The target was the small subunit of exodeoxyribonuclease VII from Candidatus Saccharibacteria. The site lay across its helices and a connecting loop, a surface mixing aliphatic, aromatic and acidic side chains.

Target sequence: MSKEHKTINEQMAQLQELVGWFEGDDFEIEQALDKYAEAEKLARDIQVQLTEYKNQITVLKKRFDQTDL

The binder was a 124-residue nanobody with three binding loops, CDR1 to CDR3. Residues were numbered sequentially along each chain, not by an antibody convention.

Starting sequence: QVKLEESGGGSVQTGGSLRLTCAASGRLSDSSILGWFRQAPGKEREFVSGIGLRGSAKGYADSVKGRFTISRDNAKNTVDLQMNSLKPEDTAIYYCAAIAVVTVDGIRVPTMYWGQGTQVTVSS

Modelled complex:
């Protein structure tokens, strides 16, 4: 069983920390490439999860809207 | 969006000097890092030099330390690479690069931008 189960909140916190590094004064371009790759992957994972949640909400809303008397 | 344009490339003899300029358009102030990379024929693109937003944090590849100097002019939105004591091994296409934080679907993400490159040729 996979243990990769980070919540969106946890992933967003990690992404914000990586973004903060790019806004800081400590800088090495070689580290920036590695940090960029990590941040890009994390952002893609978050966007996939957000899309999944939006789809789940849409399905639930359609069920409520289809309630007949 | 950040657009980068390199200039100052050309041909020189060993021991010569060139000055490359990267001119940025768009919101360069949102870029955290500006730098130079180079790619020789048949080789991977490699880091040459980088400079932070405030201009005080600088980095150089070991192969160019003491010979190349990077500087940044935020008023002109330019980054320069002064290349002295050039060697045939410095022959490559030189690319300017920037990383800027942008918002995509409400998420802040670092995004890399590249220039088109300028050729530097150092003859023996």

All structures and binding effects described here were computed, not measured. Each mutant was made from the running best, initially the starting design, and compared with it. All replacements were in the binder.

## Mutant 1: Ile107Trp, Thr111Ile

In CDR3, Ile107 lay against target Ile46 and Gln47, while Thr111 grazed target Tyr36. Replacing both was predicted to destabilize the complex, and the starting design was kept. The mutant could not be placed reliably on the target; the bulky indole may have been hard to accommodate.

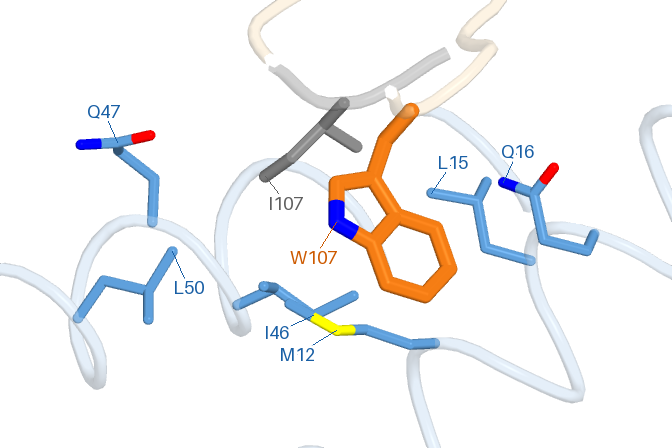
Ile107Trp near target Ile46 and Gln47, with the old side chain gray, the new one orange and target residues blue. The close-ups each come from a single predicted structure, whose polar contacts are dashed; the discussion ignores those that don't recur across predictions.

## Mutant 2: Ile33Leu, Ile107Arg

Ile33 in CDR1 touched target Trp21, Phe22 and Phe27, and Ile107 met target Ile46 and Gln47. Predicted affinity fell, and the pair was dropped. The binding geometry was uncertain. Losing β-branching at 33 or introducing charge at 107 could have disturbed nonpolar packing.

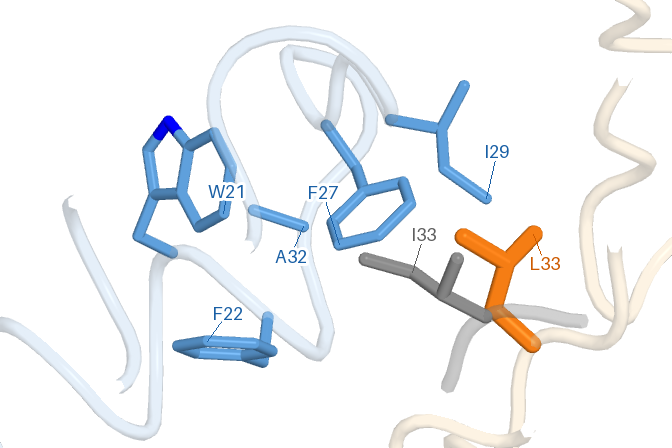
Ile33Leu beside target Trp21, Phe22 and Phe27.

## Mutant 3: Arg54Tyr, Arg108Leu

Arg54 in CDR2 formed a salt bridge with target Asp25. Arg108 in CDR3 formed one with target Glu23 and also touched target Val19. The replacements were expected to hurt and were discarded. No dependable arrangement emerged, but neither new side chain could have paired ionically with these acids.

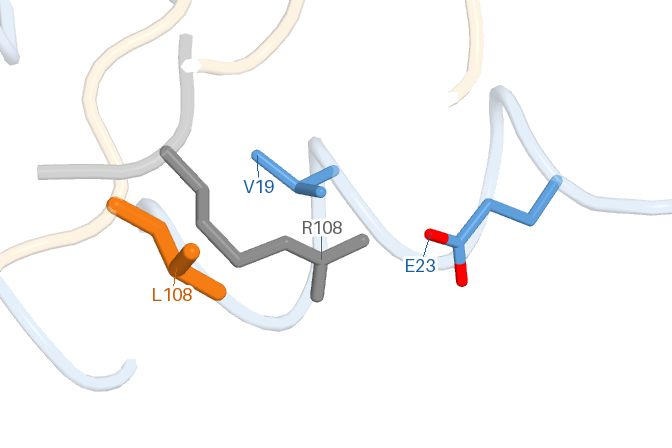
Arg108Leu near target Val19 and Glu23.

## Mutant 4: Gly50Tyr, Ile107Trp

Gly50 in CDR2 brushed target Ile29, and Ile107 rested on target Ile46 and Gln47. This combination was predicted to destabilize the complex and was set aside. Its placement was unresolved. Crowding was plausible, although Trp107 was never tested alone.

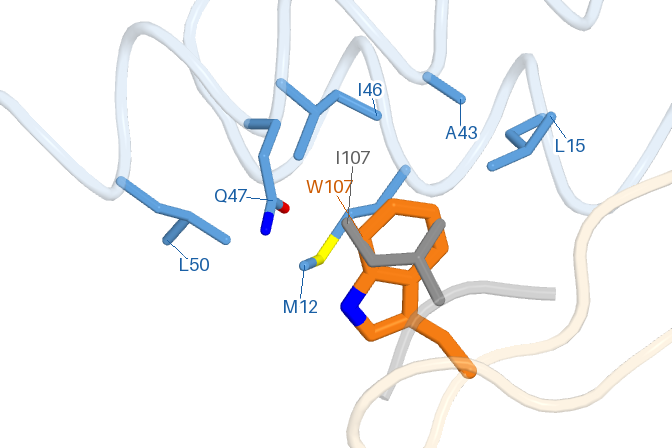
Ile107Trp among target Met12, Leu15, Ile46 and Gln47.

## Mutant 5: Ile33Gly, Ile99Lys, Arg108Asn

Ile33 contacted target Trp21, Phe22 and Phe27; Ile99 in CDR3, target Phe22 and Ala32; and Arg108, target Val19 and Glu23. Predicted affinity fell, so none was retained. The model gave no trustworthy complex. Glycine removed a nonpolar side chain, lysine brought charge to a hydrophobic patch, and asparagine could not form a salt bridge; any might have contributed.

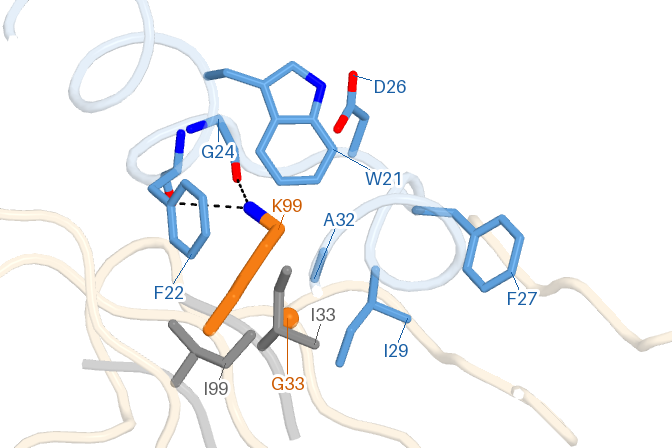
Ile99Lys and Ile33Gly around target Phe22, Phe27 and Ala32.

## Mutant 6: Ile99Lys, Pro110Met

Both original CDR3 residues touched target Phe22, with Ile99 also reaching target Ala32 and Pro110 target Ala39. The changes were expected to hurt binding and were not kept. The new contacts were uncertain. Burying lysine may have been costly, as may losing proline's restraint on the loop.

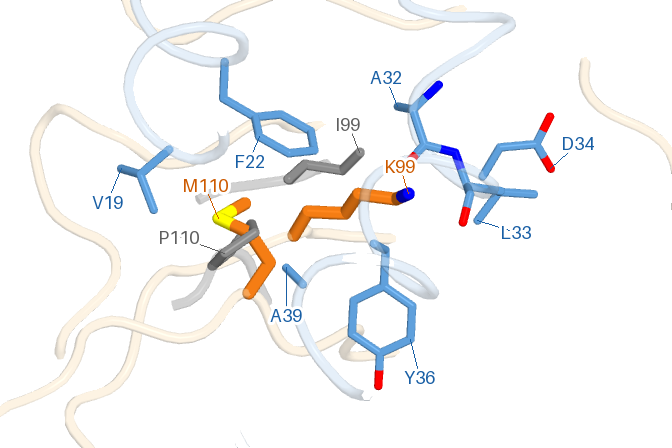
Pro110Met and Ile99Lys near target Phe22, Ala32 and Ala39.

## Mutant 7: Ile33Asn, Arg108Tyr

Ile33 sat against target Trp21, Phe22 and Phe27, while Arg108 touched target Val19 and paired with target Glu23. The mutant was predicted to destabilize the complex, leaving the starting design in place. No reliable fit was found; a polar amide probably suited the aromatic cluster poorly.

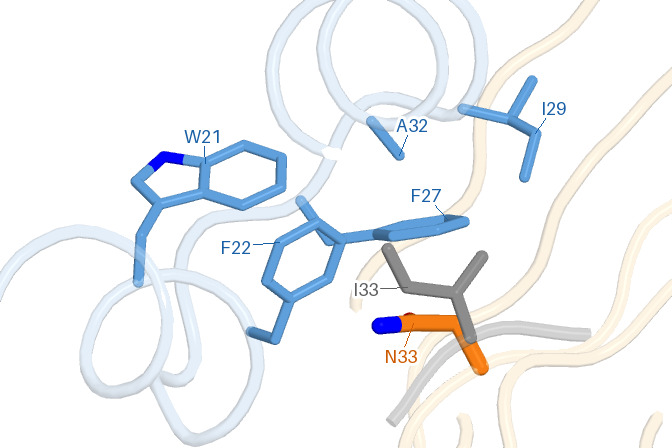
Ile33Asn, overlaid on the earlier design's pose, beside target Trp21, Phe22 and Phe27.

## Mutant 8: Gly52Arg, Arg54Lys, Lys58Thr

In CDR2, Gly52 only skimmed target Phe27, Arg54 paired with target Asp25, and Lys58 had no persistent partner. Predicted affinity rose sharply, and this mutant became the running best.

Arg52 lay against target Phe27 and hydrogen-bonded to the backbone of target Phe22 and Gly24. Lys54 preserved the salt bridge, and Thr58 grazed target Ile29. Elsewhere, binder Pro110 gained target Val19, while binder Ala57 and Ile99 lost target Phe27 and Ala32, respectively. Arginine's reach and hydrogen-bond donors offered the likeliest explanation, though the replacements were not separated.

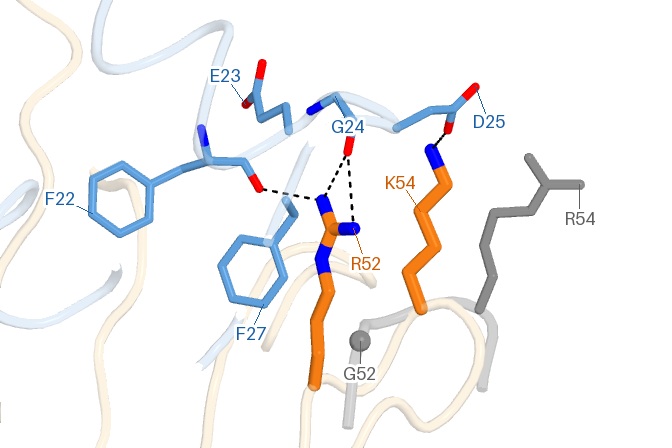
Gly52Arg and Arg54Lys beside target Phe22, Gly24, Asp25 and Phe27.

## Mutant 9: Arg52Ser, Ile99Leu

Arg52 engaged target Phe22, Gly24 and Phe27, and Ile99 now touched target Phe22 and Tyr36. The pair was predicted to destabilize the complex severely and was rejected. Leu99 kept both partners, but Ser52 made no lasting contact, and binder Ile33 lost target Phe22. Serine was probably too short to substitute for arginine.

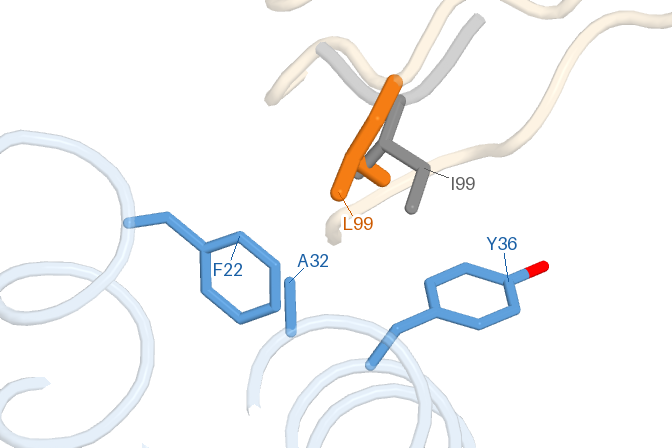
Ile99Leu among target Phe22, Ala32 and Tyr36.

## Mutant 10: Gly59Ile, Arg108Met

Gly59 in CDR2 lightly touched target Ile29, while Arg108 contacted target Val19 and Glu23. Predicted affinity was essentially unchanged, and mutant 8 remained the running best. Ile59 reached target Ile29 and Glu30; Met108 kept target Val19 without the salt bridge. Either the effects offset each other or both were small.

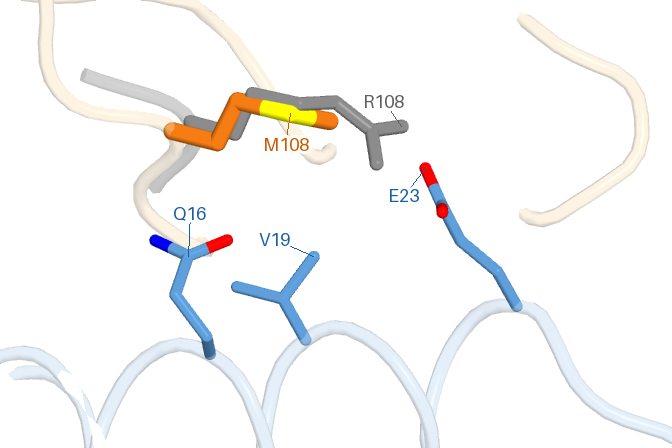
Arg108Met near target Gln16, Val19 and Glu23.

## Mutant 11: Arg52Lys, Arg108Tyr

Arg52 held target Phe22, Gly24 and Phe27, and Arg108 met target Val19 and Glu23. These replacements were expected to hurt greatly and were abandoned. The binder's position was indeterminate. Lysine kept the charge but lacked the flat guanidinium group, which may have mattered, although Tyr108 could also have been responsible.

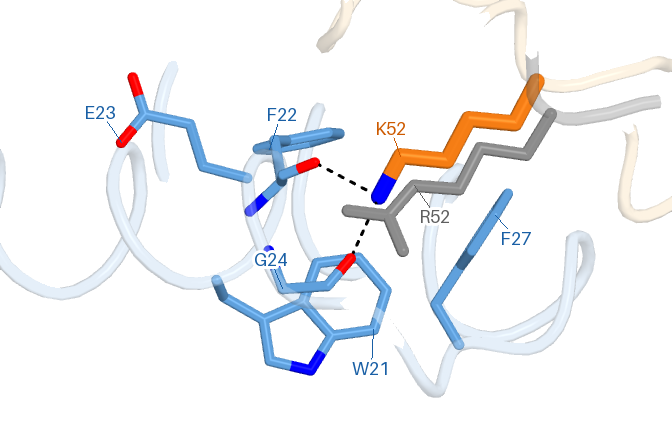
Arg52Lys near target Phe22, Gly24 and Phe27.

## Mutant 12: Arg52Ser, Ala100Pro, Val109Leu

Arg52 contacted target Phe22, Gly24 and Phe27. In CDR3, Ala100 had no regular partner and Val109 touched target Ala43. Predicted affinity fell steeply, and the set was dropped. Ser52 retained only target Phe27, Pro100 stayed unengaged, and Leu109 shifted to target Leu15. Binder Lys54 gained a hydrogen bond to the target Glu23 backbone, apparently too little to offset those lost at 52.

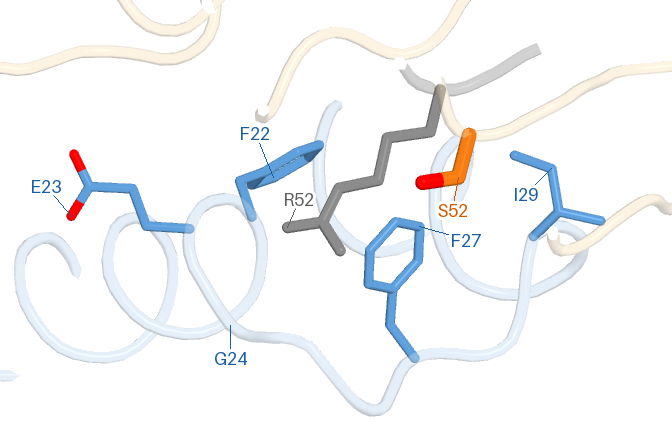
Arg52Ser beside target Phe22, Gly24 and Phe27.

## Mutant 13: Ser31Val, Gly59Leu

Ser31 in CDR1 rested against target Glu23, and Gly59 skimmed target Ile29. The mutant was predicted to destabilize the complex and was not adopted. Leu59 reached target Ile29 and Glu30, but Val31 made no stable contact and binder Ile33 lost target Phe22. Poorer CDR1 packing may have outweighed the addition.

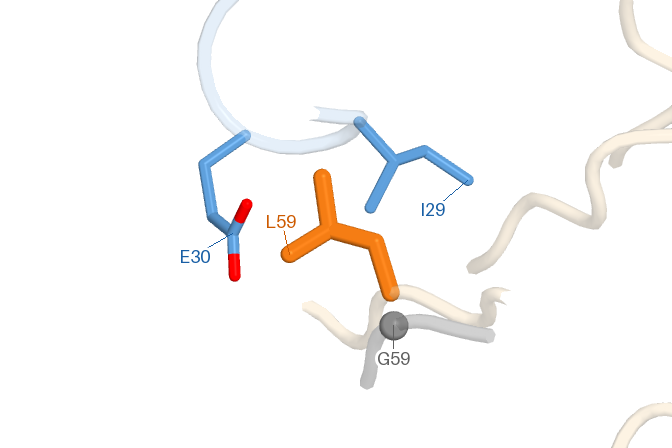
Gly59Leu next to target Ile29 and Glu30.

## Mutant 14: Ser31Lys, Gly59Ala

Ser31 adjoined target Glu23, while Gly59 brushed target Ile29. Together the changes were expected to hurt, and neither was kept. Lys31 touched target Glu23 without a salt bridge, and Ala59 was unengaged. Despite gains in CDR3, binder Ile33 lost target Phe22 and binder Arg52 lost target Phe27, suggesting a looser hold on the aromatics.

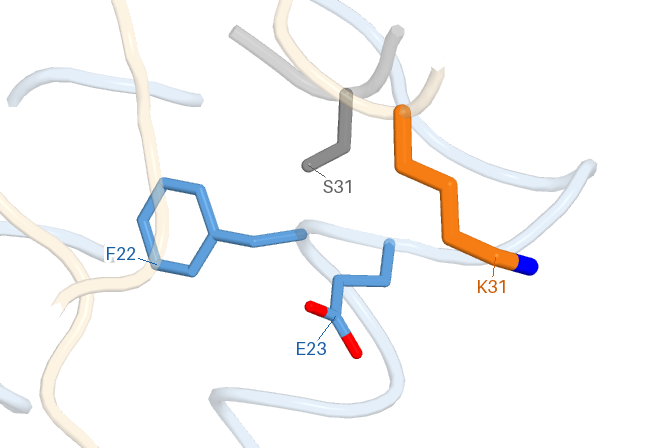
Ser31Lys near target Phe22 and Glu23.

## Mutant 15: Arg52Tyr, Thr58Ser

Arg52 engaged target Phe27 and the backbone of target Phe22 and Gly24; Thr58 grazed target Ile29. Predicted affinity fell markedly, so mutant 8 stood. Both new residues preserved those interactions, and the contacts therefore did not explain the result. Losing positive charge beside an acidic stretch was one possibility.

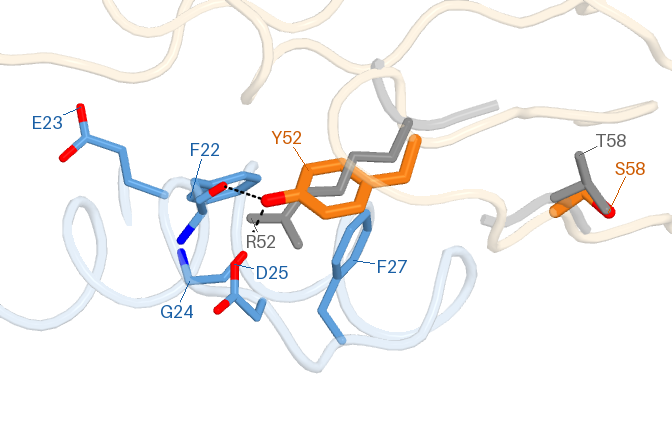
Arg52Tyr and Thr58Ser, with target Phe22, Gly24, Asp25 and Phe27.

## Mutant 16: Arg52Asn, Arg108Tyr

Arg52 spanned target Phe22, Gly24 and Phe27, and Arg108 spanned target Val19 and Glu23. Strong destabilization of the complex was predicted, and the mutant was discarded. Its geometry remained unclear. Asparagine could donate hydrogen bonds but lacked arginine's length and charge; Tyr108 again confounded the comparison.

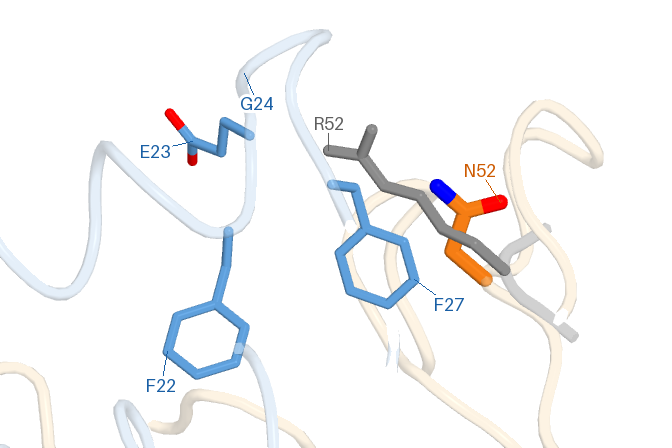
Arg52Asn near target Phe22, Gly24 and Phe27.

## Mutant 17: Ile33Val, Val101Ile

Ile33 touched target Phe22, Phe27 and Ile29 in the running best, and Val101 in CDR3 touched target Val19. The exchange was expected to help, and both replacements were carried forward. Val33 kept only target Phe27, whereas Ile101 added target Phe22. Binder Ala57 and Ile99 regained target Phe27 and Ala32, respectively, and binder Lys54 hydrogen-bonded to the target Glu23 backbone. Redistributing bulk while retaining β-branching may have improved the fit.

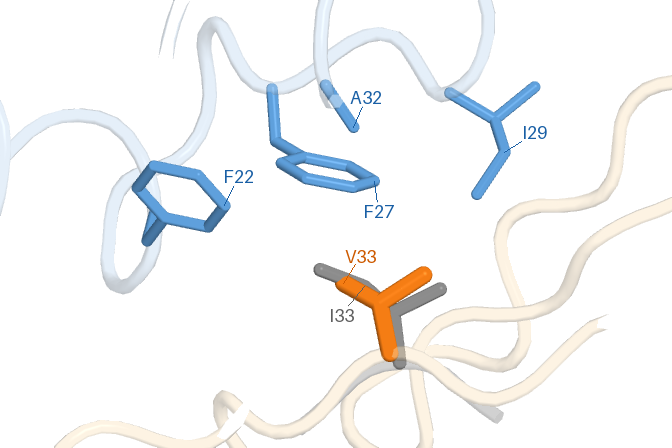
Ile33Val beside target Phe22, Phe27 and Ile29.

## Mutant 18: Ala57Ile, Val109Gln

Ala57 in CDR2 contacted target Phe27, and Val109 contacted target Ala43. The pair was predicted to stabilize the complex and became the running best. Ile57 stayed on target Phe27, possibly covering the ring more fully, while the longer Gln109 reached target Leu15. Binder Pro110 traded target Val19 for Tyr36, and binder Ile99 lost target Ala32. Neither replacement could be credited alone.

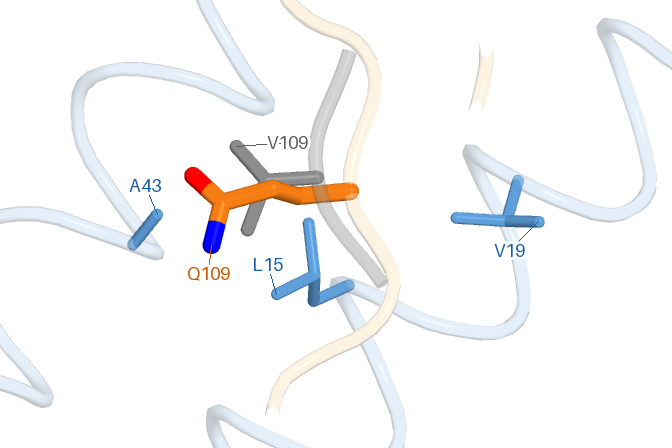
Val109Gln among target Leu15, Val19 and Ala43.

## Overall best design

Mutant 18, which also carried the replacements of mutants 8 and 17, was the best overall. Its interface was modelled with confidence, and its predicted affinity was far above that of the starting design.

Final sequence: QVKLEESGGGSVQTGGSLRLTCAASGRLSDSSVLGWFRQAPGKEREFVSGIRLKGSITGYADSVKGRFTISRDNAKNTVDLQMNSLKPEDTAIYYCAAIAIVTVDGIRQPTMYWGQGTQVTVSS

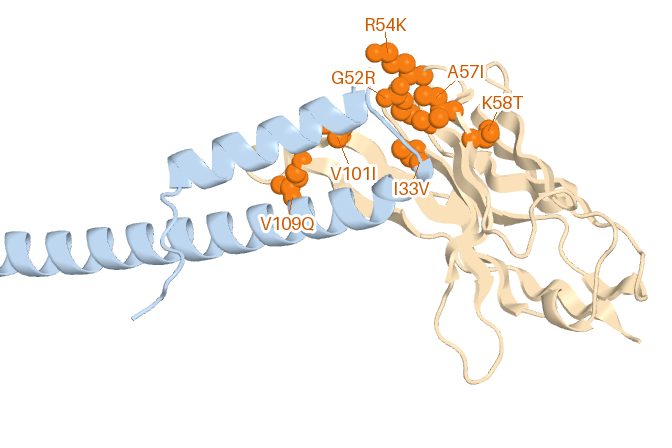
The final complex, with the target pale blue, the binder pale orange and side chains differing from the start as orange spheres.

## What the predictions favored

The predictions favored nonpolar cover for target Phe22 and Phe27, supplied by binder Val33, Ile57, Ile99, Ile101 and Pro110. Binder Ile107, Gln109 and Met112 extended the interface to target Met12, Leu15 and Tyr36, respectively, while framework Phe37 and Phe47 covered target Leu33 and Ile29.

Around the acidic loop, they favored long, basic hydrogen-bond donors, above all binder Arg52 against the backbone of target Phe22 and Gly24. Every mutant that replaced it fared far worse, though each carried other changes. Binder Lys54 and Arg108 engaged target Glu23 through its backbone and side chain, respectively, although one mutant lost the Arg108 salt bridge without a net predicted cost.

The disfavored combinations included leucine, glycine or asparagine at binder position 33, lysine at 99, tryptophan or arginine at 107, tyrosine at 108, and valine or lysine at 31. Overall, the predictions favored modest aliphatic adjustments around the target's aromatic rings, with positive charge kept beside its acidic loop.